Designing a minibinder for a Devosia HNH endonuclease

The target is an HNH endonuclease from Devosia.

Target sequence: MASANGDGFGDNPQGGFATGASLDVYEAIYRLVMTAYGYRCALTGEQFAPDTGLVHPHLEVVAIRPREAGGPLAIDNYLALEEHAARAFRFGHFVVEDDYRVVIRNPGAFHAGLRPHADGRLLVPAEQLFRPNPAYLAFHRAMPPGT

Starting binder: DDDDDDDDEDRKDLKKILLKLFKLIVKYFEKLGFDPDEIVHEFEEVLKDNPGDLAKLLFFIVEILEIIMQ

The two are predicted to dock like this:
Amino acid sequence: MASANGDGFGDNPQGGFATGASLDVYEAIYRLVMTAYGYRCALTGEQFAPDTGLVHPHLEVVAIRPREAGGPLAIDNYLALEEHAARAFRFGHFVVEDDYRVVIRNPGAFHAGLRPHADGRLLVPAEQLFRPNPAYLAFHRAMPPGT
Amino acid sequence: DDDDDDDDEDRKDLKKILLKLFKLIVKYFEKLGFDPDEIVHEFEEVLKDNPGDLAKLLFFIVEILEIIMQ
């Protein structure tokens, strides 16, 4: 199935916000998370130009614990990830430890140009309020394949 | 997809987000010398008295944070 939707929230049946949330809420959360992450991919450190009012086509907001798995609408349940990192995270090809160390489980599944940051750690927001919650990270590490 | 329970849960979650973000805004303004208790009280009264369009309120707060967090 082509992933041309570009929304980063995995909208609709592919995972992400439920259809009950308005598009305005999704856009606001996108801008909030991107502001917190400085429009940088948390895995690679790649900086994207800010794009206020629009969703950036190559930088996605990804739920750590997806809505369909009981993940809440919570600001510490999201990452900013470029499109290839976002896909790798959703499929569990890398996971994140409670101290934000990145563990690559399936490097052969990475897109060829995907370059994790050299320090081996997720690049998290300076403001503690926006940092990934360890409970959601643990849930993501424990998700069975195909969920 | 017409599940009202999902809408109620999202609304509760959104209110929690708004309160946390407002406290973050107060934290920044406190460094500038404003009284944080007075500001928090005003925000809580607004949420209690006007449960209206939470999405518009969220956008307003996000615009403030985009400026002050840089």

All structures and binding effects here are predictions from computer models of the interface, not measurements.

1. How does predicted affinity change with D7T, K12E and D13E in the starting binder? It falls. Binder positions 7 and 12 make no lasting target contact before or after. Asp13, in the first helix, hydrogen-bonds to the backbone of the target's Leu73, whereas the longer Glu13 only rests against that residue. The lost bond is a plausible cost, and the starting binder remains the current lead.

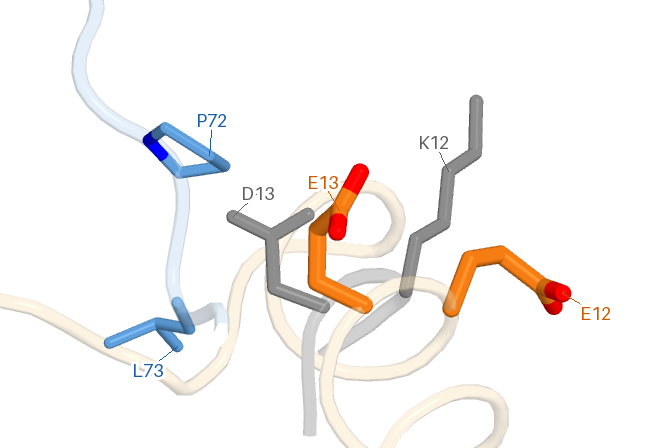
Binder swaps D13E and K12E are shown with target Pro72 and Leu73, with old side chains gray, new ones orange and target residues blue. Throughout, dashed lines are the polar contacts of just the one model drawn; only those that persist from model to model count as bonds in the text.

2. Is predicted binding preserved, improved or reduced after D13E, I17M and Y28K? Reduced, so the lead stands. Here the binder's Glu13 keeps the backbone bond and adds a salt bridge to target Arg67, while Lys28 pairs with target Glu127. But the binder shifts: Met17 meets the target's Ile29 and Leu32 while giving up Leu73 and Ile75, and binder Lys27 and Phe59 lose contacts. These losses may outweigh the gains.

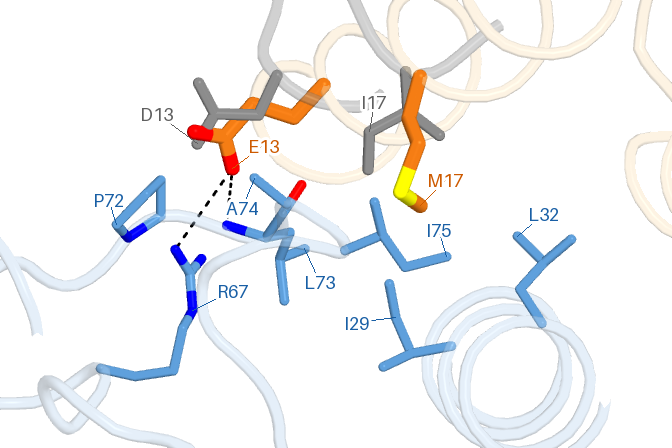
I17M and D13E appear with target Ile29, Leu32, Arg67 and Pro72 through Ile75.

3. Would you expect D6F, L24M and L58R to destabilise the complex? Yes, it is predicted to be far less stable, and the candidate is dropped. In the binder's third helix, Arg58 replaces a leucine lying against target Ala28 and Ile29. It pairs with the target's Glu27 but sits near the like-charged Arg31, a probable source of repulsion. As the binder moves, Met24 loses leucine's hold on target Leu129 and Phe130, and Phe6 finds no partner.

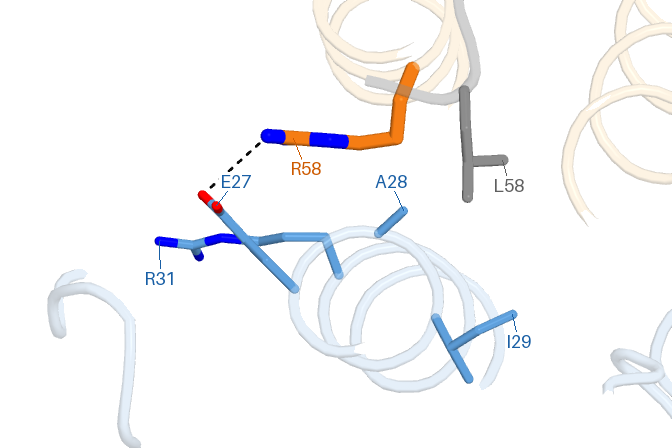
L58R is drawn with target Glu27, Ala28, Ile29 and Arg31.

4. Are D10P, L21E and F59M worth making? Probably not: predicted binding drops sharply, and no reliable bound arrangement emerges. Proline cannot supply binder Asp10's salt bridge to target Arg67. Glu21 puts a charge where leucine met the target's nonpolar Leu32 and Phe130, and Met59 replaces a ring lying along the target helix around Ala28. Any could contribute, and none is kept.

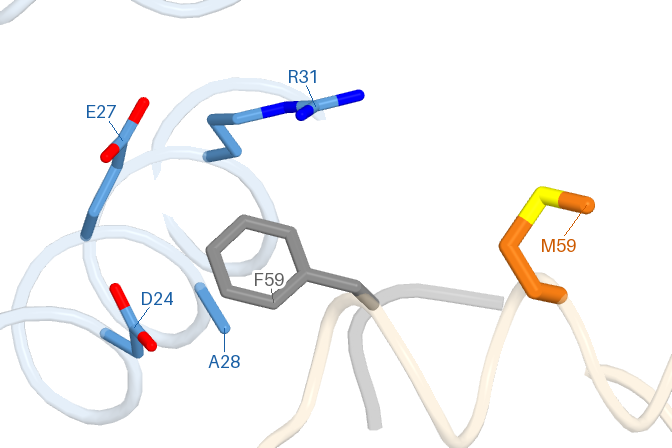
F59M, laid onto the earlier design's pose, is shown with target Asp24, Glu27, Ala28 and Arg31.

5. What do I17M, L18V and Y28K do to the strength of the complex? They are predicted to strengthen it, and this candidate becomes the current lead. The binder's flexible Met17 keeps isoleucine's contacts with target Leu73, Ala74 and Ile75 and also reaches Ile29. Lys28 turns tyrosine's hydrogen bond to target Glu127 into a salt bridge, though binder Lys27 loses its own. Val18 stays off the interface, and the binder's Asp13 gains target Arg67 and Pro72. Candidate 2 shares two of these swaps, so the difference lies in keeping Asp13, adding Val18, or both.

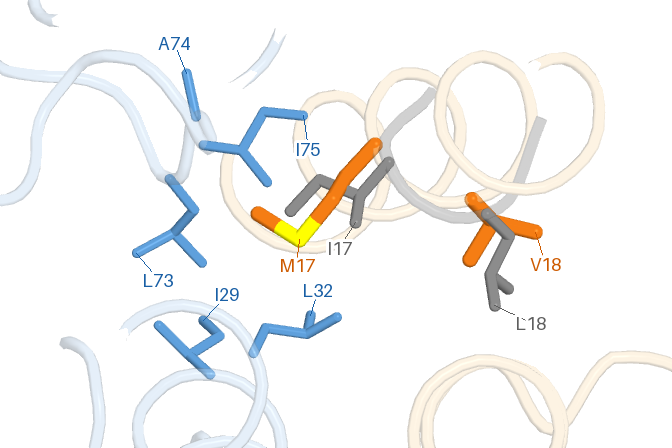
I17M and L18V appear with target Ile29, Leu32, Leu73, Ala74 and Ile75.

6. What impact do D6Q, D10E and L24V have on binding strength? It is predicted to decrease, leaving the lead unchanged. The binder's Glu10 still pairs with target Arg67 but no longer lies against Leu73. The shorter Val24 reaches only target Leu129, where leucine also covered Glu127 and Phe130. Position 6 stays marginal, so thinner packing is the likely explanation.

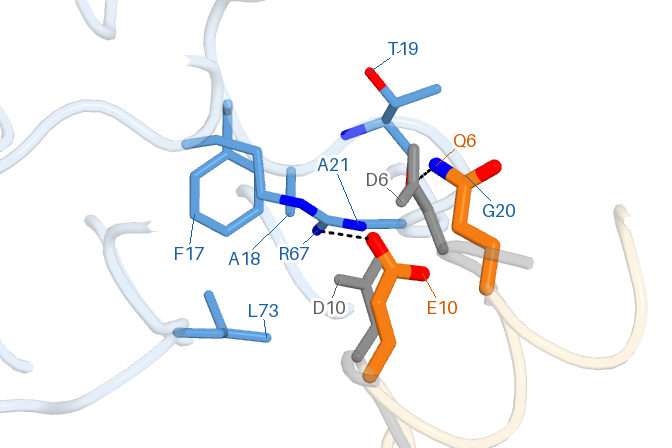
D10E and D6Q are drawn with target Phe17 through Ala21, Arg67 and Leu73.

7. Where does predicted affinity go with D13T, M17F and E66S? Steeply down, with no trustworthy bound model, and the lead stays. The swaps remove the binder acids that pair with target Arg67 (Asp13) and Arg31 (Glu66). A rigid Phe17 may also fit poorly where methionine threads between the target's Ile29 and its Leu73 loop, but these effects cannot be separated.

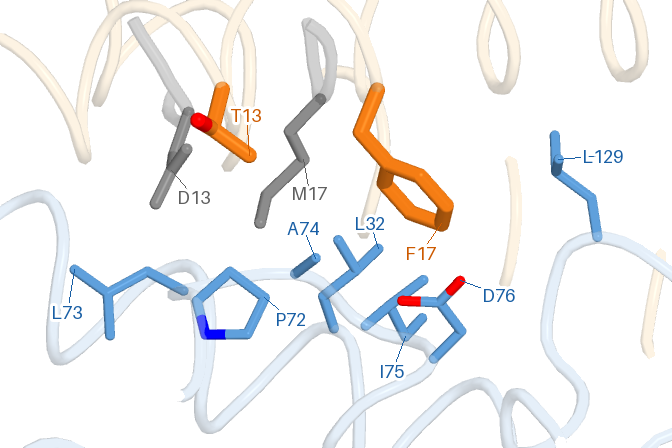
M17F and D13T are shown with target Leu32, Pro72 through Asp76 and Leu129.

8. Do L24N, L58A and V62P preserve, improve or reduce binding? They greatly reduce predicted binding, and the binder cannot be placed with confidence. Its Asn24 brings a polar group to target Leu129 and Phe130, and Ala58 offers less surface to target Ala28. Proline, lacking a backbone NH, probably distorts the third helix where Val62 meets the target's Ala28, Arg31 and Leu32. The candidate is discarded.

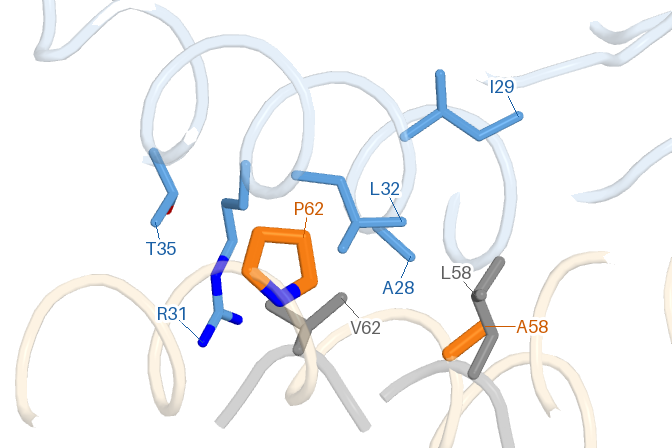
V62P and L58A, overlaid on the earlier design's pose, appear with target Ala28, Ile29, Arg31, Leu32 and Thr35.

9. Are D10Y, L14R and M69I likely to destabilise the complex? Yes, severely, according to the prediction, which yields no dependable binding position. The binder's Tyr10 has no charge to offer target Arg67, and Arg14 brings one to the nonpolar Val25 and Leu73 of the target. The branched Ile69 may also miss target Phe130, which methionine reached. The current lead holds.

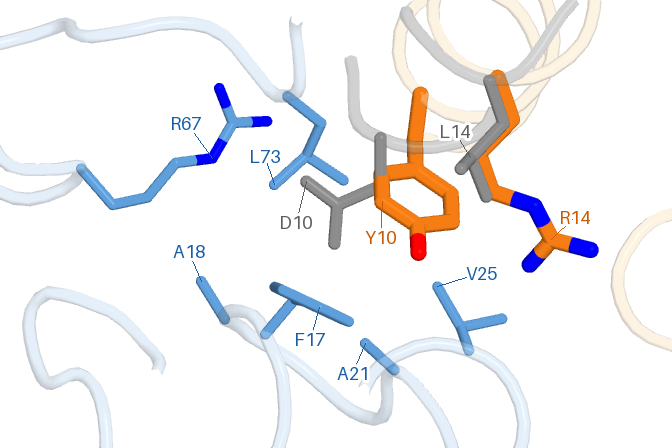
D10Y and L14R, placed on the earlier design's pose, are drawn with target Phe17, Ala18, Ala21, Val25, Arg67 and Leu73.

10. Is it worth trying D6L, K31E and L65F? Probably, yes: a gain in binding is predicted, making this the current lead. The binder's Leu65 only grazes target Leu32 and Thr35, whereas the larger Phe65 settles against both, plus Ala36 and Phe130. Leu6 is peripheral and Glu31 makes no steady contact, so filling this largely nonpolar patch is the likeliest benefit. The binder shifts, and its Asp13 and Met69 release target Arg67 and Phe130, respectively.

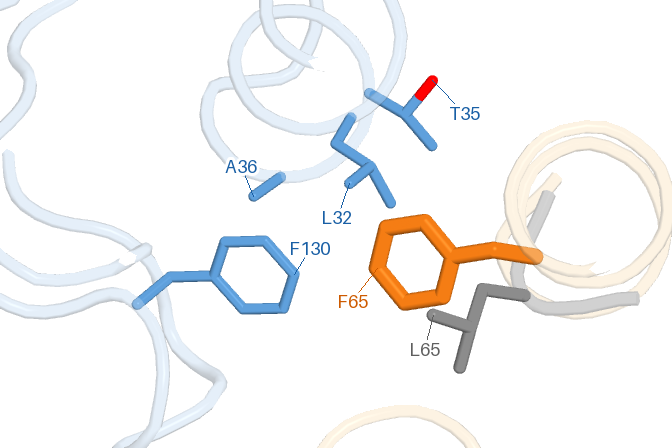
L65F is shown with target Leu32, Thr35, Ala36 and Phe130.

11. What happens to the strength of the complex with A55I, F65L and E66M? The model has it weakening, so the swaps are dropped. Back to leucine, binder position 65 contacts only target Leu32, and the neutral Met66 touches target Arg31 without a salt bridge. Ile55 adds packing against the target's Asp24 and Val25, apparently too little to compensate. This fits a preference for a ring at 65, though the lost charge may matter too.

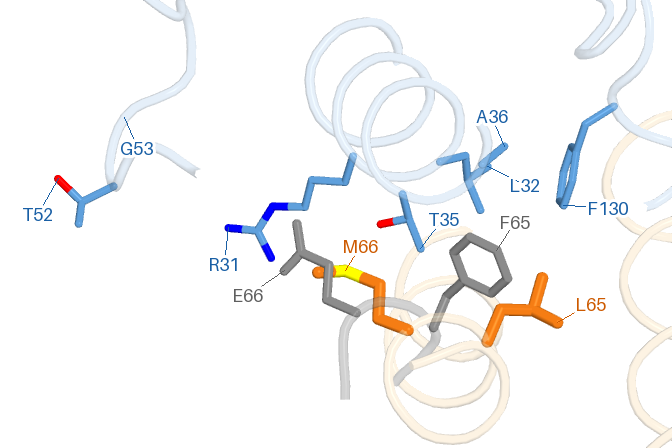
F65L and E66M appear with target residues including Arg31, Leu32, Thr35, Ala36 and Phe130.

12. How do L6I, L14R and E63V affect binding strength? A large decrease is predicted, and the lead is retained. Binder positions 6 and 63 have little contact either way. Arg14 keeps target Val25 but loses Leu73, and the binder shifts so that its Met17 leaves target Ile29 and Ala74. Together with candidate 9, this suggests that a long, charged side chain suits position 14 poorly.

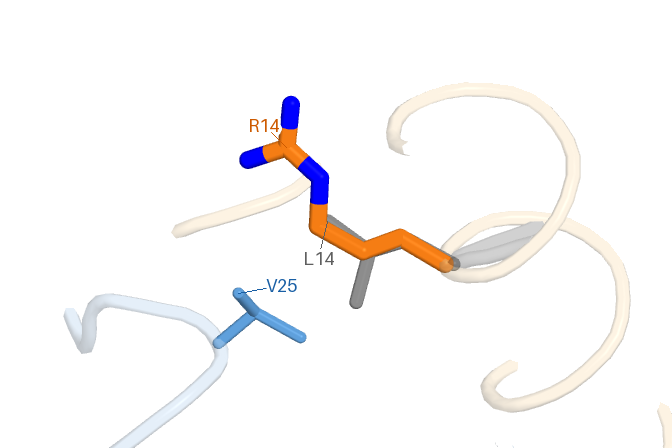
L14R is drawn with target Val25, with the old binder laid onto the new pose.

13. What change in predicted affinity follows F59K, V62L and F65Y? It rises, and this candidate takes over as the current lead. The binder's Lys59 gives up phenylalanine's contacts with target Asp24, Glu27 and Ala28. Leu62 meets the same target residues as valine (Ala28, Arg31 and Leu32), perhaps more snugly. Tyr65 keeps a ring against target Leu32, Thr35 and Phe130 but loses Ala36. The binder shifts, and the contacts alone do not explain the gain.

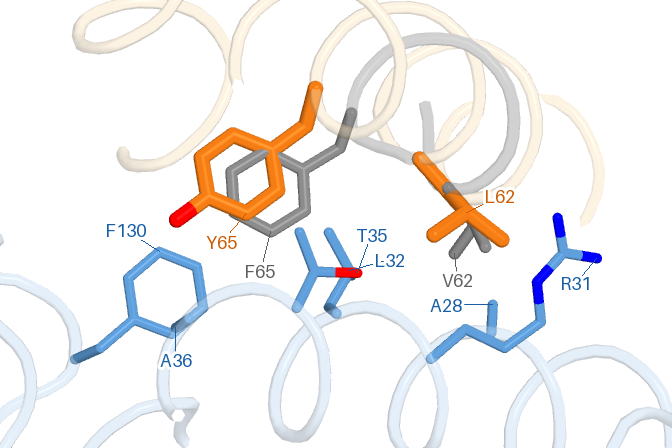
F65Y and V62L are shown with target Ala28, Arg31, Leu32, Thr35, Ala36 and Phe130.

14. Is binding preserved, improved or reduced by L24N, L62E and E66K? Reduced, in the prediction, so the lead stands. The binder's Asn24 and Glu62 form hydrogen bonds to target Glu127 and Thr35, respectively, but each replaces a nonpolar leucine. Lys66 reverses the charge that paired with target Arg31, and binder Tyr65 loses target Leu32 and Thr35. The new bonds seem not to repay the lost packing and salt bridge.

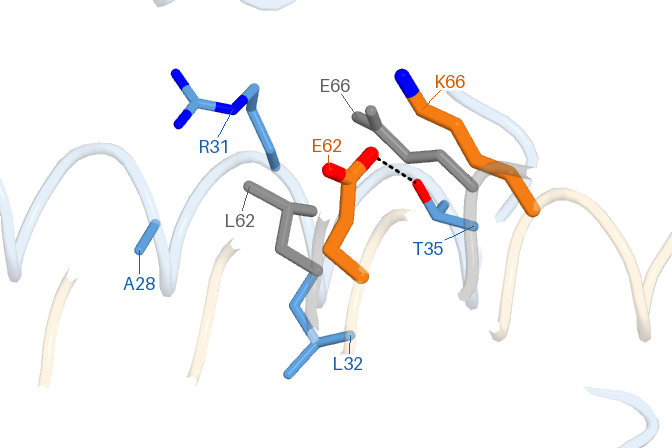
L62E and E66K appear with target Ala28, Arg31, Leu32 and Thr35.

15. Would D7N, D10E and L14I destabilise the complex? Yes, a large loss of stability is predicted, and the candidate is set aside. In the current lead, binder Asp7 forms a salt bridge with target Arg67, which the neutral Asn7 only brushes. Binder Met17 also loses target Ala74. Yet Glu10 keeps its bridge to that arginine and Ile14 adds target Leu73, so the contacts hardly account for so large a drop.

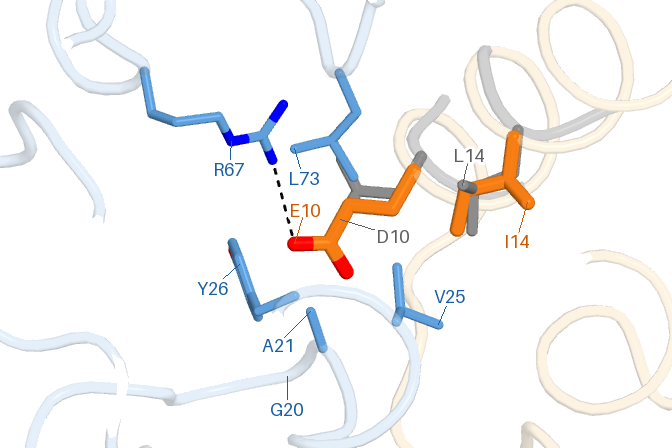
D10E and L14I are drawn with target Gly20, Ala21, Val25, Tyr26, Arg67 and Leu73.

16. Would D5K, L62V and Y65F be worthwhile? Probably not, as binding is predicted to fall, and the lead is unchanged. The binder's Lys5 loses aspartate's faint contact with the target loop around Ala21. Val62 and Phe65 undo two swaps from candidate 13 and regain their earlier contacts, while binder Leu58 loses target Leu32. This hints that Leu62, Tyr65 or both help, although the charge reversal at 5 could be responsible.

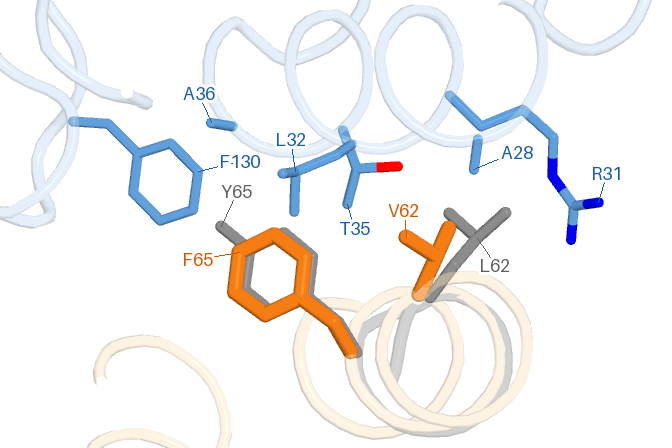
Y65F and L62V are shown with target Ala28, Arg31, Leu32, Thr35, Ala36 and Phe130.

17. What do D10V, L21Y and Y65N do to the complex? They are predicted to weaken it greatly, leaving no credible bound structure. The binder's Val10 cannot pair with target Arg67, and the small, polar Asn65 removes the ring that covers target Leu32, Thr35 and Phe130. Tyr21 may be too bulky for leucine's place beside target Leu129 and Phe130. None is carried forward.

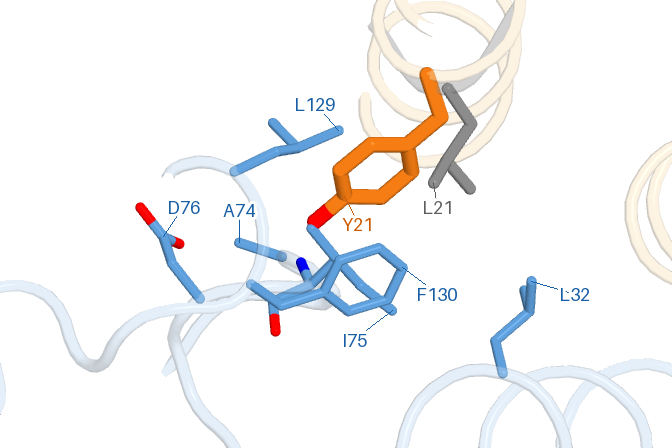
L21Y, laid onto the earlier design's pose, appears with target Leu32, Ala74, Ile75, Asp76, Leu129 and Phe130.

18. What is the impact of L21Y, K28N and L62D on binding strength? Predicted binding decreases sharply, again without a convincing placement, and the lead stays. The binder's Asn28 lacks the charge to pair with target Glu127, and Asp62 sets an acid against the target's nonpolar Ala28 and Leu32. Tyr21 may again crowd its site, though it is never tested alone.

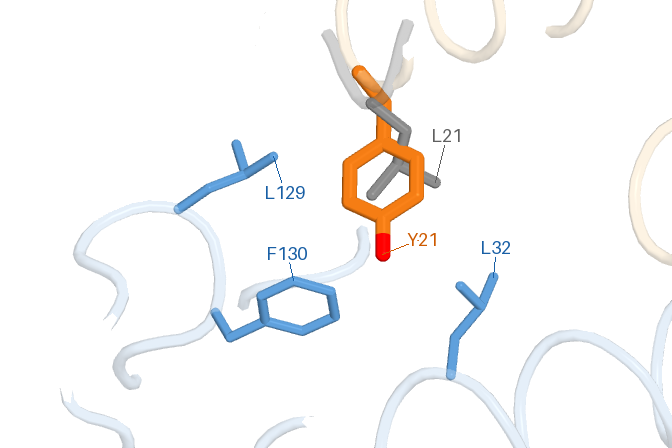
L21Y, overlaid on the earlier design's pose, is drawn with target Leu32, Leu129 and Phe130.

The best design overall is candidate 13, which carries D6L, I17M, L18V, Y28K, K31E, F59K, V62L and L65Y. It is predicted to bind far better than the starting binder, with a confidently modelled interface.

Final binder: DDDDDLDDEDRKDLKKMVLKLFKLIVKKFEELGFDPDEIVHEFEEVLKDNPGDLAKLLKFILEIYEIIMQ

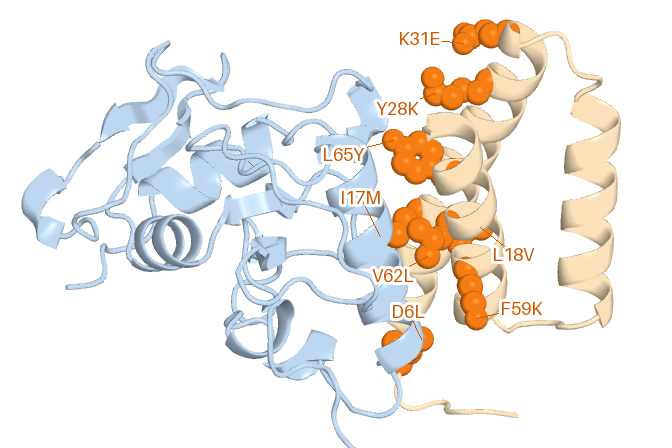
The whole final complex shows the target in pale blue and the binder in pale orange, with side chains that differ from the start as orange spheres.

For this target, the predictions favor two binder helices presenting a nonpolar face. In the first, Leu14 covers target Val25, a flexible Met17 spans target Ile29 and Leu73 through Ile75, and Leu21 and Leu24 meet the patch around target Leu129 and Phe130. In the third, Leu58 and Leu62 lie against target Ala28 and Leu32, and an aromatic ring at 65 links target Leu32, Thr35 and Phe130.

Around that face, they favor matched charges: binder Asp7 and Asp10 for target Arg67, Lys28 for target Glu127, and Glu66 for target Arg31. The binder's short Asp13 supplies a hydrogen bond to the backbone of target Leu73.

Because the swaps come in groups, the cautions are inferences. The predictions disfavor charge at binder positions 14, 21, 58 and 62, proline in the contacting helices, smaller side chains at 24 and 65, bulky rings at 17 and 21, and removal of the charges that pair with the target.